The target is a MurR/RpiR family transcriptional regulator from Actinomycetes, possibly just one domain of it.

Target sequence: AHTVALMSTSERLDPALVGRVADAVAQSTHVDIYGIGGSAGIAVELQARLYRIGINAHAWSEAHVGLTSAALLGDSSVAIAFSNTGRTEETIEMLALAKSSGAYAVAVTSDPASPLAQVADAHLTSHAPGEYLKPDDLSAKHAQLFVIDLLYLLAAQRDFSRTTSLLAASAAAVAPHRRPLRPATRPRTVPSSKETTTA

Starting binder sequence: MSEERKRMIVDLAILIEVTKKAIKRDKEAYDEVEELLEEADEEDKEEYEIEKEELESEIEYHKLFLKILKKMLKEVLQ

The predicted pose of the binder on its target:
């Protein structure tokens, strides 16, 4: 299933445009990321990745706070909006406001003709073939993850020294909470919380 | 060749190399988890099995990612 989504997305992405978006992200002073409902998880995921490499990123999954943030952006900001259909009204509104505030506006949708894509300065296609289910479709989420993988890796490479330094600092900070297996005692291989993620 | 096309080629080459390194790290982590599994108490065994399965999935994903990146690079070079 995700093989088809990744291939389909790769066939519709312009690598030059992905590179330009990565440049903008790496050079930005702030990245706003918008994702409502089924797209909230991908927005949080991108925020977490960019944060670890020193990019000031914030994900917004509610219109009131997202619009507040969008209104405060400027010409050194990037705004990235995720909507599989590109028709999520609140997401369109946040990206439009971000653009009018001076941000470089990026839309990630399956439809380049969608209202969200039409607002944006750059549209990145995240496409899964059309027989999948509604907004909770795993293939659509895999397509979005492929796009954020590309953006993250390229942004990280734009300042490799900063990226490696920050990733090393993060790893060092959590190392005392990971114990190697010891004879006759239980190892600790996870954070202090033992909650399992849903798969 | 335009500057933009040259940048695309470099970006794809970087992505390919980084992905190869990620696969190597994941395989090494997988081997470490297998060692921990061999000595784990029953209480910890489930956690290590979950981690192993997650690493297998990640390796499989990155191998596909690598294949797609190589295809994209081939198309740009044509």
């Amino acid at each position: 299933a995700h093989t088809v989504a990744l291939m389909s997305t790769s066939e519709r992405l312009d690598p030059a445009l992905v590179g330009r978006v990565a440049d903008a992200v790496a050079q930005s002073t702030h990245v706003d990321i918008y994702g409502i409902g089924g797209s909230a998880g991908i927005a949080v995921e991108l925020q977490a990745r960019l944060y670890r490499i020193g990019i000031n990123a914030h994900a917004w999954s509610e219109a009131h706070v997202g619009l507040t943030s969008a209104a405060l952006l400027g010409d050194s900001s990037v705004a990235i909006a995720f909507s599989n259909t590109g028709r999520t009204e609140e997401t369109i509104e946040m990206l439009a406001l971000a653009k009018s505030s001076g941000a470089y506006a990026v839309a990630v949708t399956s439809d380049p003709a969608s209202p969200l894509a039409q607002v944006a300065d750059a549209h990145l296609t995240s496409h899964a073939p059309g027989e999948y289910l509604k907004p909770d479709d795993l293939s659509a989420k895999h397509a979005q993850l492929f796009v954020i993988d590309l953006l993250y890796l390229l942004a990280a490479q734009r300042d490799f020294s900063r990226t490696t330094s920050l990733l090393a600092a993060s790893a060092a900070a959590v190392a005392p909470h990971r114990r190697p297996l010891r004879p006759a005692t239980r190892p600790r291989t996870v954070p202090s919380s033992k909650e399992t993620t849903t798969a | 060749m335009s500057e933009e096309r040259k940048r695309m080629i470099v970006d794809l080459a970087i992505l390919i190399e980084v992905t190869k390194k990620a696969i190597k790290r994941d395989k090494e982590a997988y081997d470490e988890v297998e060692e921990l599994l061999e000595e784990a108490d029953e209480e910890d065994k489930e956690e290590y099995e979950i981690e192993k399965e997650e690493l297998e999935s990640e390796i499989e994903y990155h191998k596909l990612f690598l294949k797609i990146l190589k295809k994209m690079l081939k198309e740009v070079l044509q």

The structures and effects on binding described here are all computed predictions, plausible estimates rather than laboratory measurements.

What does V76->A do in the binder's second helix? The modelled interface improves. The valine only grazes the target's P15, and alanine makes no lasting contact, but the binder settles a little differently and its M72 now meets P15. A smaller side chain may leave room for that adjustment. This candidate becomes the parent.

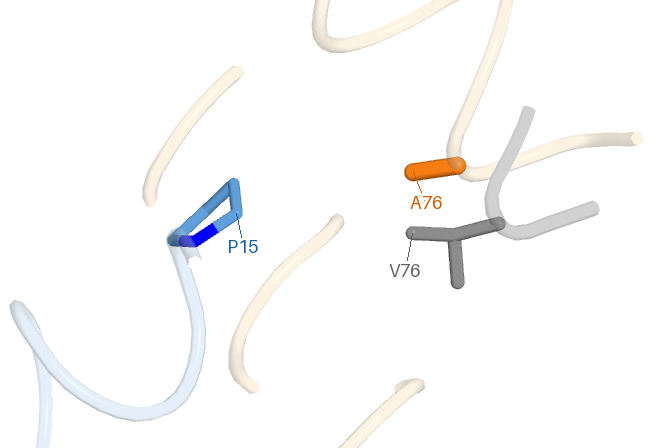
V76->A beside the target's P15, with the old side chain in gray, the new one in orange and target residues in blue. Throughout, dashed lines are the polar contacts of just the one model drawn; some don't hold up in repeat predictions, and the text doesn't count them.

How does A29->E + E47->M fare, with one substitution in each helix? The modelled interface is about as good as before. Neither original residue holds on to the target, whereas E29 reaches the target's L181 and M47 lies against its R179. These added loop contacts bring no evident gain, and the parent stays.

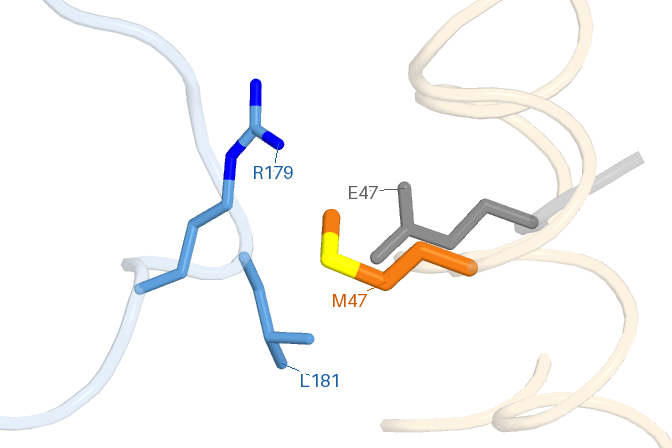
E47->M with the target's R179 and L181.

What follows from D44->E in the second helix? There is no real change in the modelled interface. Aspartate forms a salt bridge with the target's R182, and the longer glutamate loses it despite having the same charge. That bridge therefore seems dispensable. The substitution is not kept.

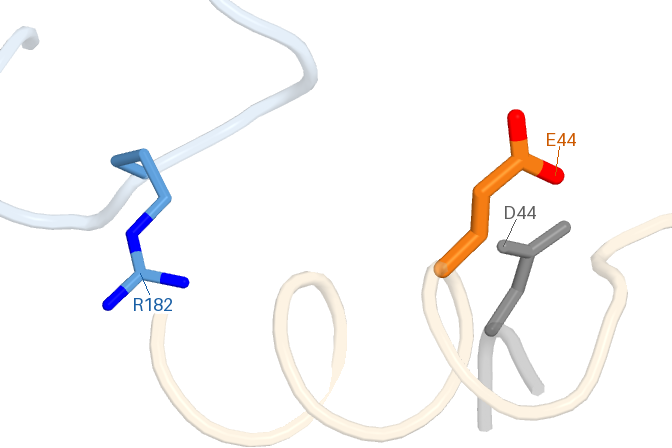
D44->E near the target's R182.

What about E4->Y + E58->Q? The modelled interface deteriorates, and the pair is dropped. In the first helix, E4 rests against the target's A16 and forms a salt bridge with its R20. Tyrosine still touches R20 but cannot pair with its charge, and the binder moves somewhat. Position 58 has no stable contact either way, so position 4 is the likelier cause.

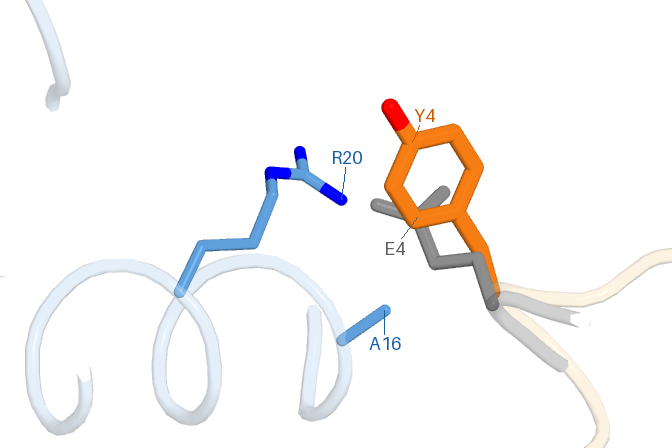
E4->Y with the target's A16 and R20.

And how does E4->D + K21->W compare with the parent? This candidate is set aside because the modelled interface deteriorates. Aspartate preserves the bridge to the target's R20 but, being shorter, loses A16. Farther along the first helix, K21 brushes the target's T196, while tryptophan finds no regular partner. Charge alone may be insufficient at position 4, though the tryptophan could also be responsible.

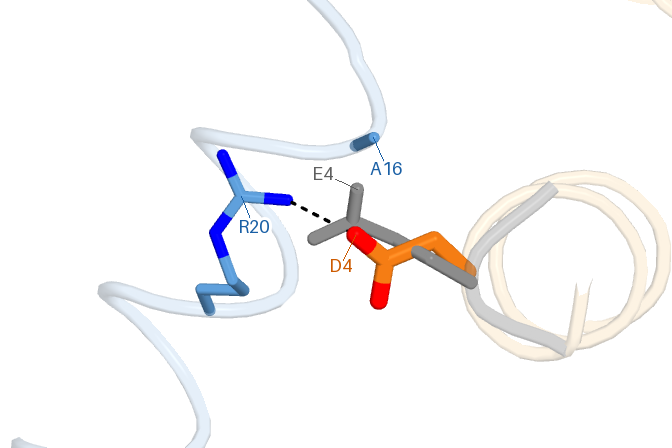
E4->D alongside the target's A16 and R20.

What comes of V18->K + R25->E, both in the first helix? The modelled interface holds level. Position 18 exchanges contact with the target's P191 for a light touch on Q157, and position 25 stays unengaged. As the binder adjusts, its D11 and L15 gain the target's Q157 and its I68 gains S10, while its F65 loses L150 and its K71 loses M7. Gains and losses may cancel, and the parent is retained.

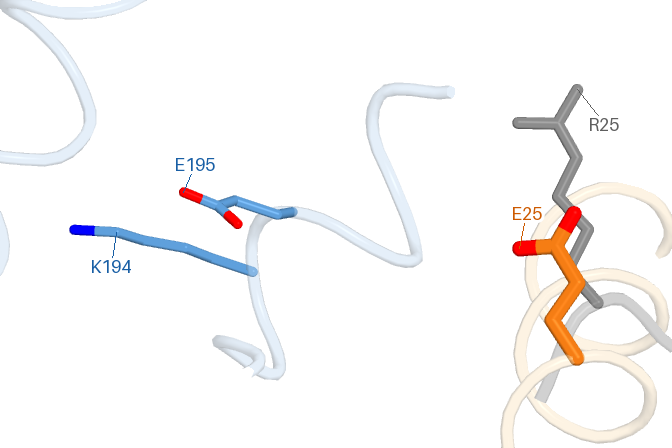
R25->E with the target's K194 and E195.

What happens with M8->Y in the first helix? The modelled interface deteriorates sharply. Methionine lies across the target's P15 and A16, whereas tyrosine keeps only P15. A flexible, nonpolar chain presumably follows this surface better than a rigid ring can. With no other substitution involved, the loss belongs to position 8, and methionine stays.

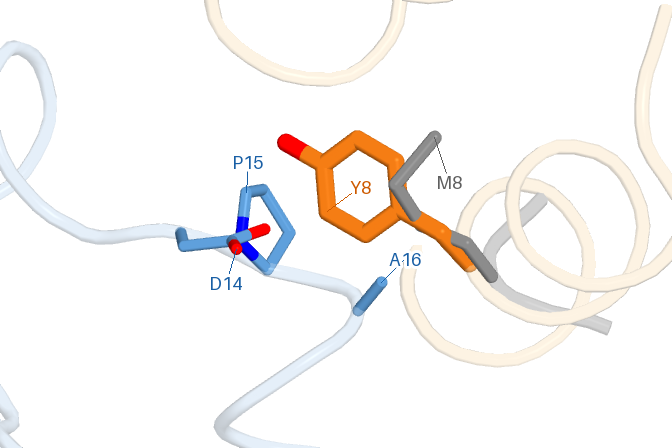
M8->Y with the target's D14, P15 and A16.

Where does E4->Q + D11->N lead? To a large deterioration of the modelled interface, so the parent stands. In the parent, E4 pairs with the target's R20, while D11, in the same helix, pairs with R158 and leans on L154. The candidate cannot be placed reliably, leaving no new contacts to interpret. Neutralizing both acids plausibly removes important charge pairing, but their separate shares are unknown.

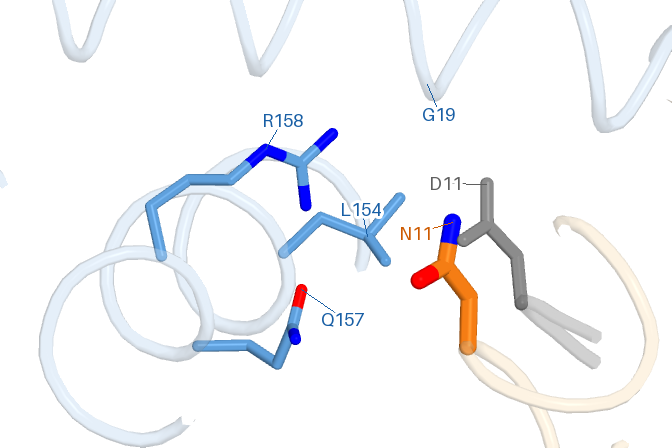
D11->N among the target's G19, L154, Q157 and R158.

What is the effect of Y61->G + E75->R in the second helix? Here the modelled interface improves. Y61 touches the target's L6 and hydrogen-bonds to its D149, and glycine gives up both. Position 75, previously unengaged, now lightly touches the target's S10 and E11. The binder repositions, and its K71 loses a salt bridge to E11.

These contacts do not readily explain the gain. Removing the ring may ease the fit, or arginine may suit the acidic E11 better than glutamate does. Both substitutions pass into the new parent.

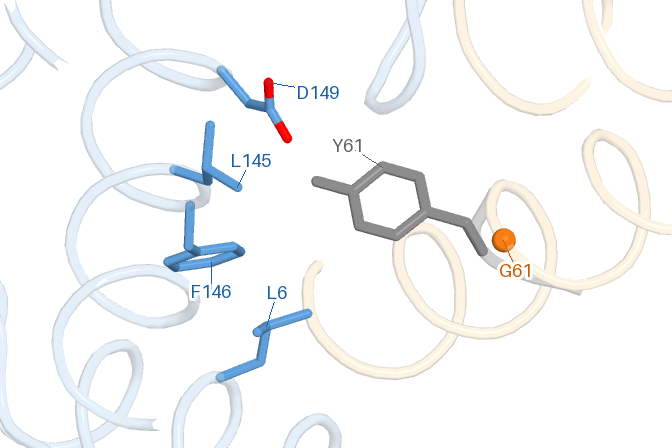
Y61->G with the target's L6, L145, F146 and D149.

How does this parent respond to M8->Y + R25->S? The modelled interface deteriorates markedly, and neither substitution is kept. Tyrosine again retains the target's P15 but loses A16, while position 25 has no partner before or after. With the binder displaced, its R75 gains a hydrogen bond to the target's S10, but its L12, D44 and F65 lose P15, R182 and L150, respectively. Given its earlier effect alone, the tyrosine is the probable cause.

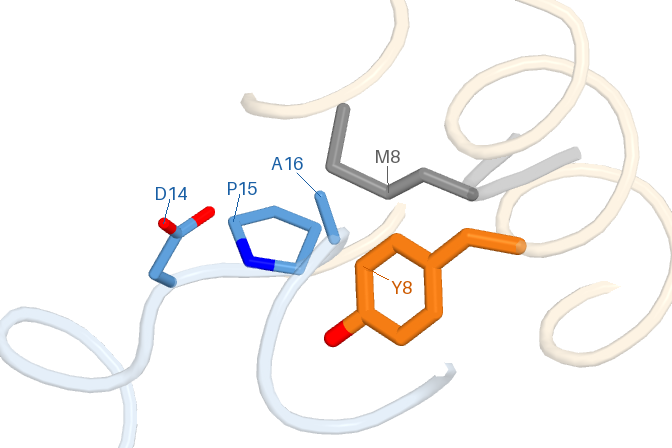
M8->Y beside the target's D14, P15 and A16.

What does L36->F + K71->E bring? The modelled interface is essentially unchanged. In this parent, L36 in the first helix has no persistent contact, and the larger phenylalanine reaches the target's L181 and P183. In the second helix, position 71 loses its faint contact with the target's M7. Added bulk near L181 shows no net benefit, and the pair is left behind.

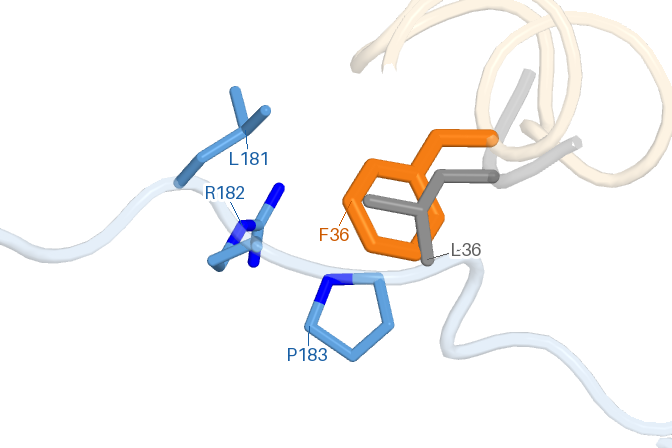
L36->F with the target's L181, R182 and P183.

What about L15->V + E58->Q? The modelled interface neither improves nor deteriorates appreciably. In the first helix, L15 sits against the target's L153 and L154. Valine keeps both and adds L150 as the binder shifts, so this hydrophobic patch seems to accept a smaller aliphatic residue. The binder's D44 loses its bridge to the target's R182, and position 58 remains free. The parent stays, and the tolerance of Q58 adds to the earlier suspicion of Y4.

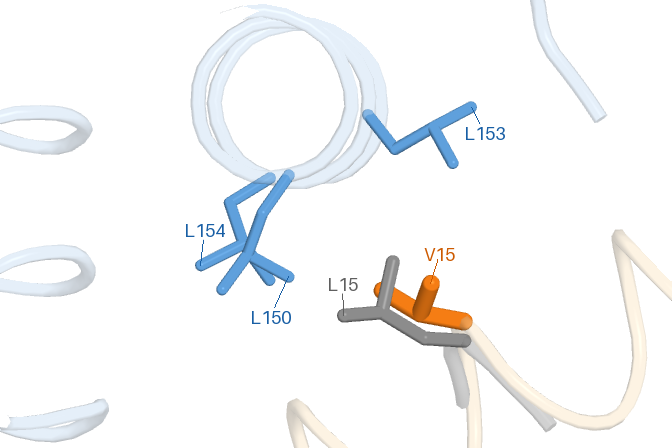
L15->V with the target's L150, L153 and L154.

And what does L15->Y + E32->A do in the first helix? With this pair, the modelled interface deteriorates. Tyrosine leaves the target's L153 and L154 for L13, P15, F146 and L150, and hydrogen-bonds to the backbone of L13. The binder adopts a different orientation, while position 32 makes no stable contact in either form. The bulky ring probably cannot fit the leucine's place, and the candidate is discarded.

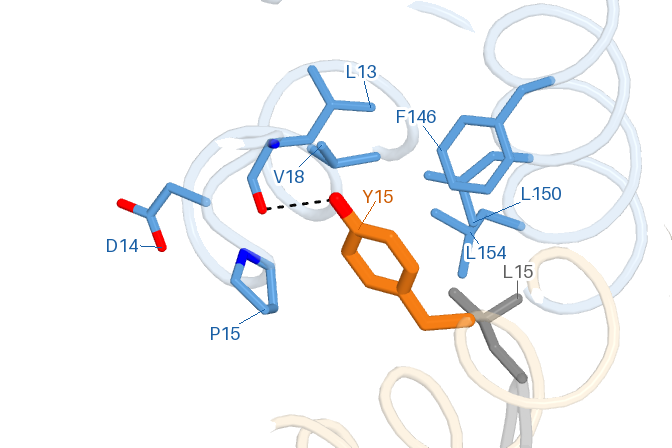
L15->Y among the target's L13, D14, P15, V18, F146, L150 and L154.

How does A22->T + D44->S turn out? The modelled interface remains much the same. Position 22, in the first helix, engages the target with neither side chain. Serine at 44 gives up the contact and salt bridge with the target's R182, and the binder moves a little. As with glutamate there, losing the bridge has no apparent cost. The parent is unchanged.

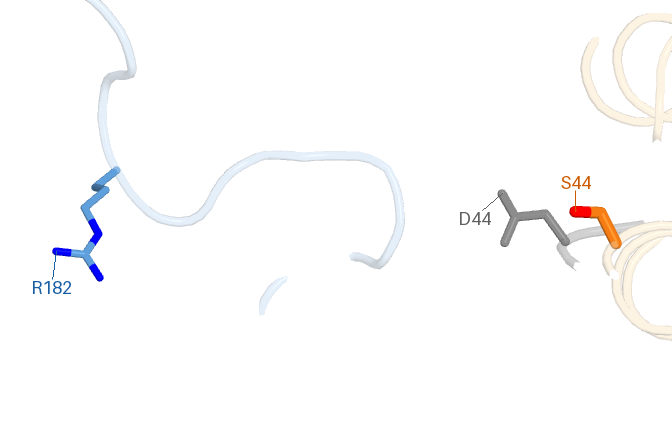
D44->S near the target's R182.

What results from R7->K + F65->R? The modelled interface improves, making this candidate the parent. In the first helix, lysine behaves like the arginine it replaces, pairing with the target's D23 while lying near the like-charged R158. In the second, F65 touches the target's F146, D149, L150 and L153. Arginine keeps F146 and forms a salt bridge with D149. As the binder resettles, its L15 gains the target's L150 and its L64 gains H2, while its D44 loses R182.

Arginine's hydrocarbon stem and charged tip seem well matched to an aromatic residue beside an acid. That is the more visible change, although neither substitution is tested alone.

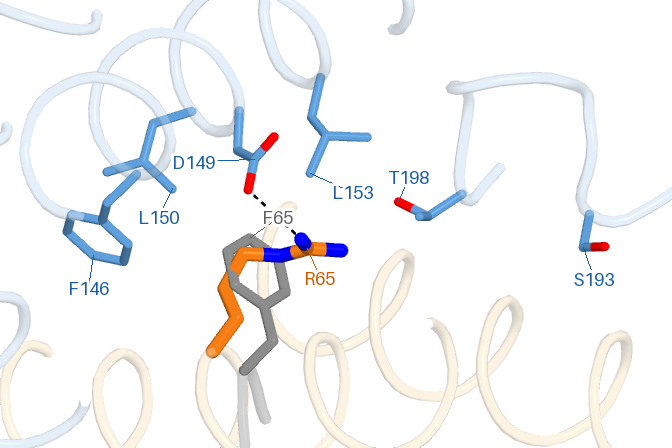
F65->R with the target's F146, D149, L150, L153, S193 and T198.

What does L36->W + D44->Y do? It leaves the modelled interface about where it was. L36 now lies against the target's L181, and tryptophan trades that for R182 and P191, with some movement of the binder. Position 44 has no consistent partner as either aspartate or tyrosine. Aromatic bulk here again appears to add little, and the parent is kept.

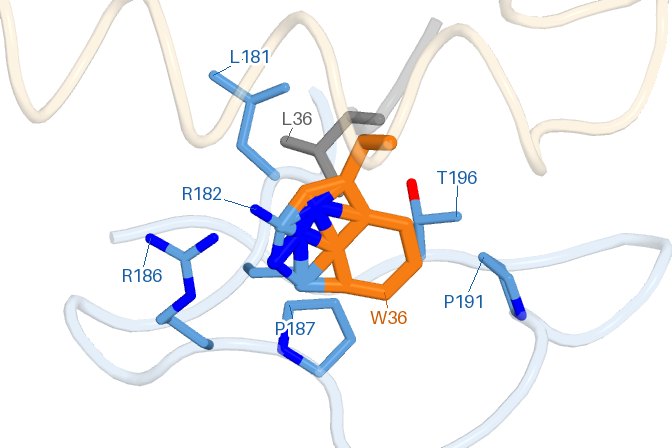
L36->W with the target's L181, R182, R186, P187, P191 and T196.

The best design overall therefore carries R7->K + Y61->G + F65->R + E75->R + V76->A. Its modelled interface is far better than that of the starting binder and is predicted with confidence.

Final binder sequence: MSEERKKMIVDLAILIEVTKKAIKRDKEAYDEVEELLEEADEEDKEEYEIEKEELESEIEGHKLRLKILKKMLKRALQ

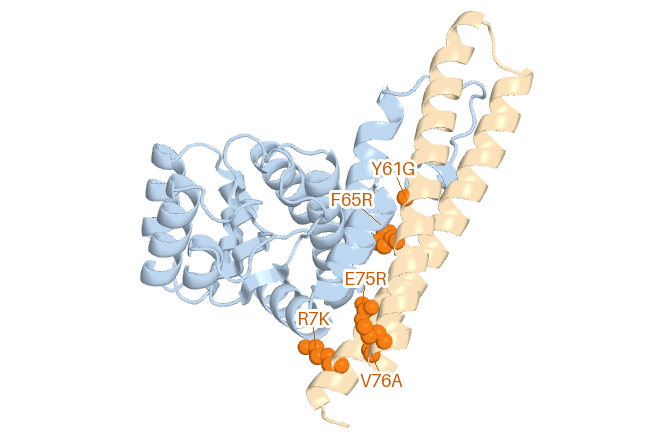
The whole final complex, with the target in pale blue, the binder in pale orange and side chains that differ from the start as orange spheres.

So what does this target want from a binder? In the first helix, the predictions favor acids at 4 and 11, facing the target's R20 and R158, with glutamate at 4 also reaching A16, and a positive residue at 7 facing D23. They favor methionine at 8 over the target's P15 and A16, and leucine or valine at 15 against L150, L153 and L154.

In the second helix, the favored design pairs R65 with the target's D149 and F146. Its nonpolar L64, I68 and M72, never varied here, cover the target's first helix, with the latter two also reaching F146, and its R75 hydrogen-bonds to the backbone of the target's S10. Small residues suit 76 and, at least together with R75, 61.

The predictions argue against tyrosine at 8, probably also at 4 and 15, and against neutralizing both 4 and 11. Extra contacts with the target's stretch from R179 to P183 bring no evident predicted gain, so the surfaces to match first are its helical hydrophobic patch and the charges around it.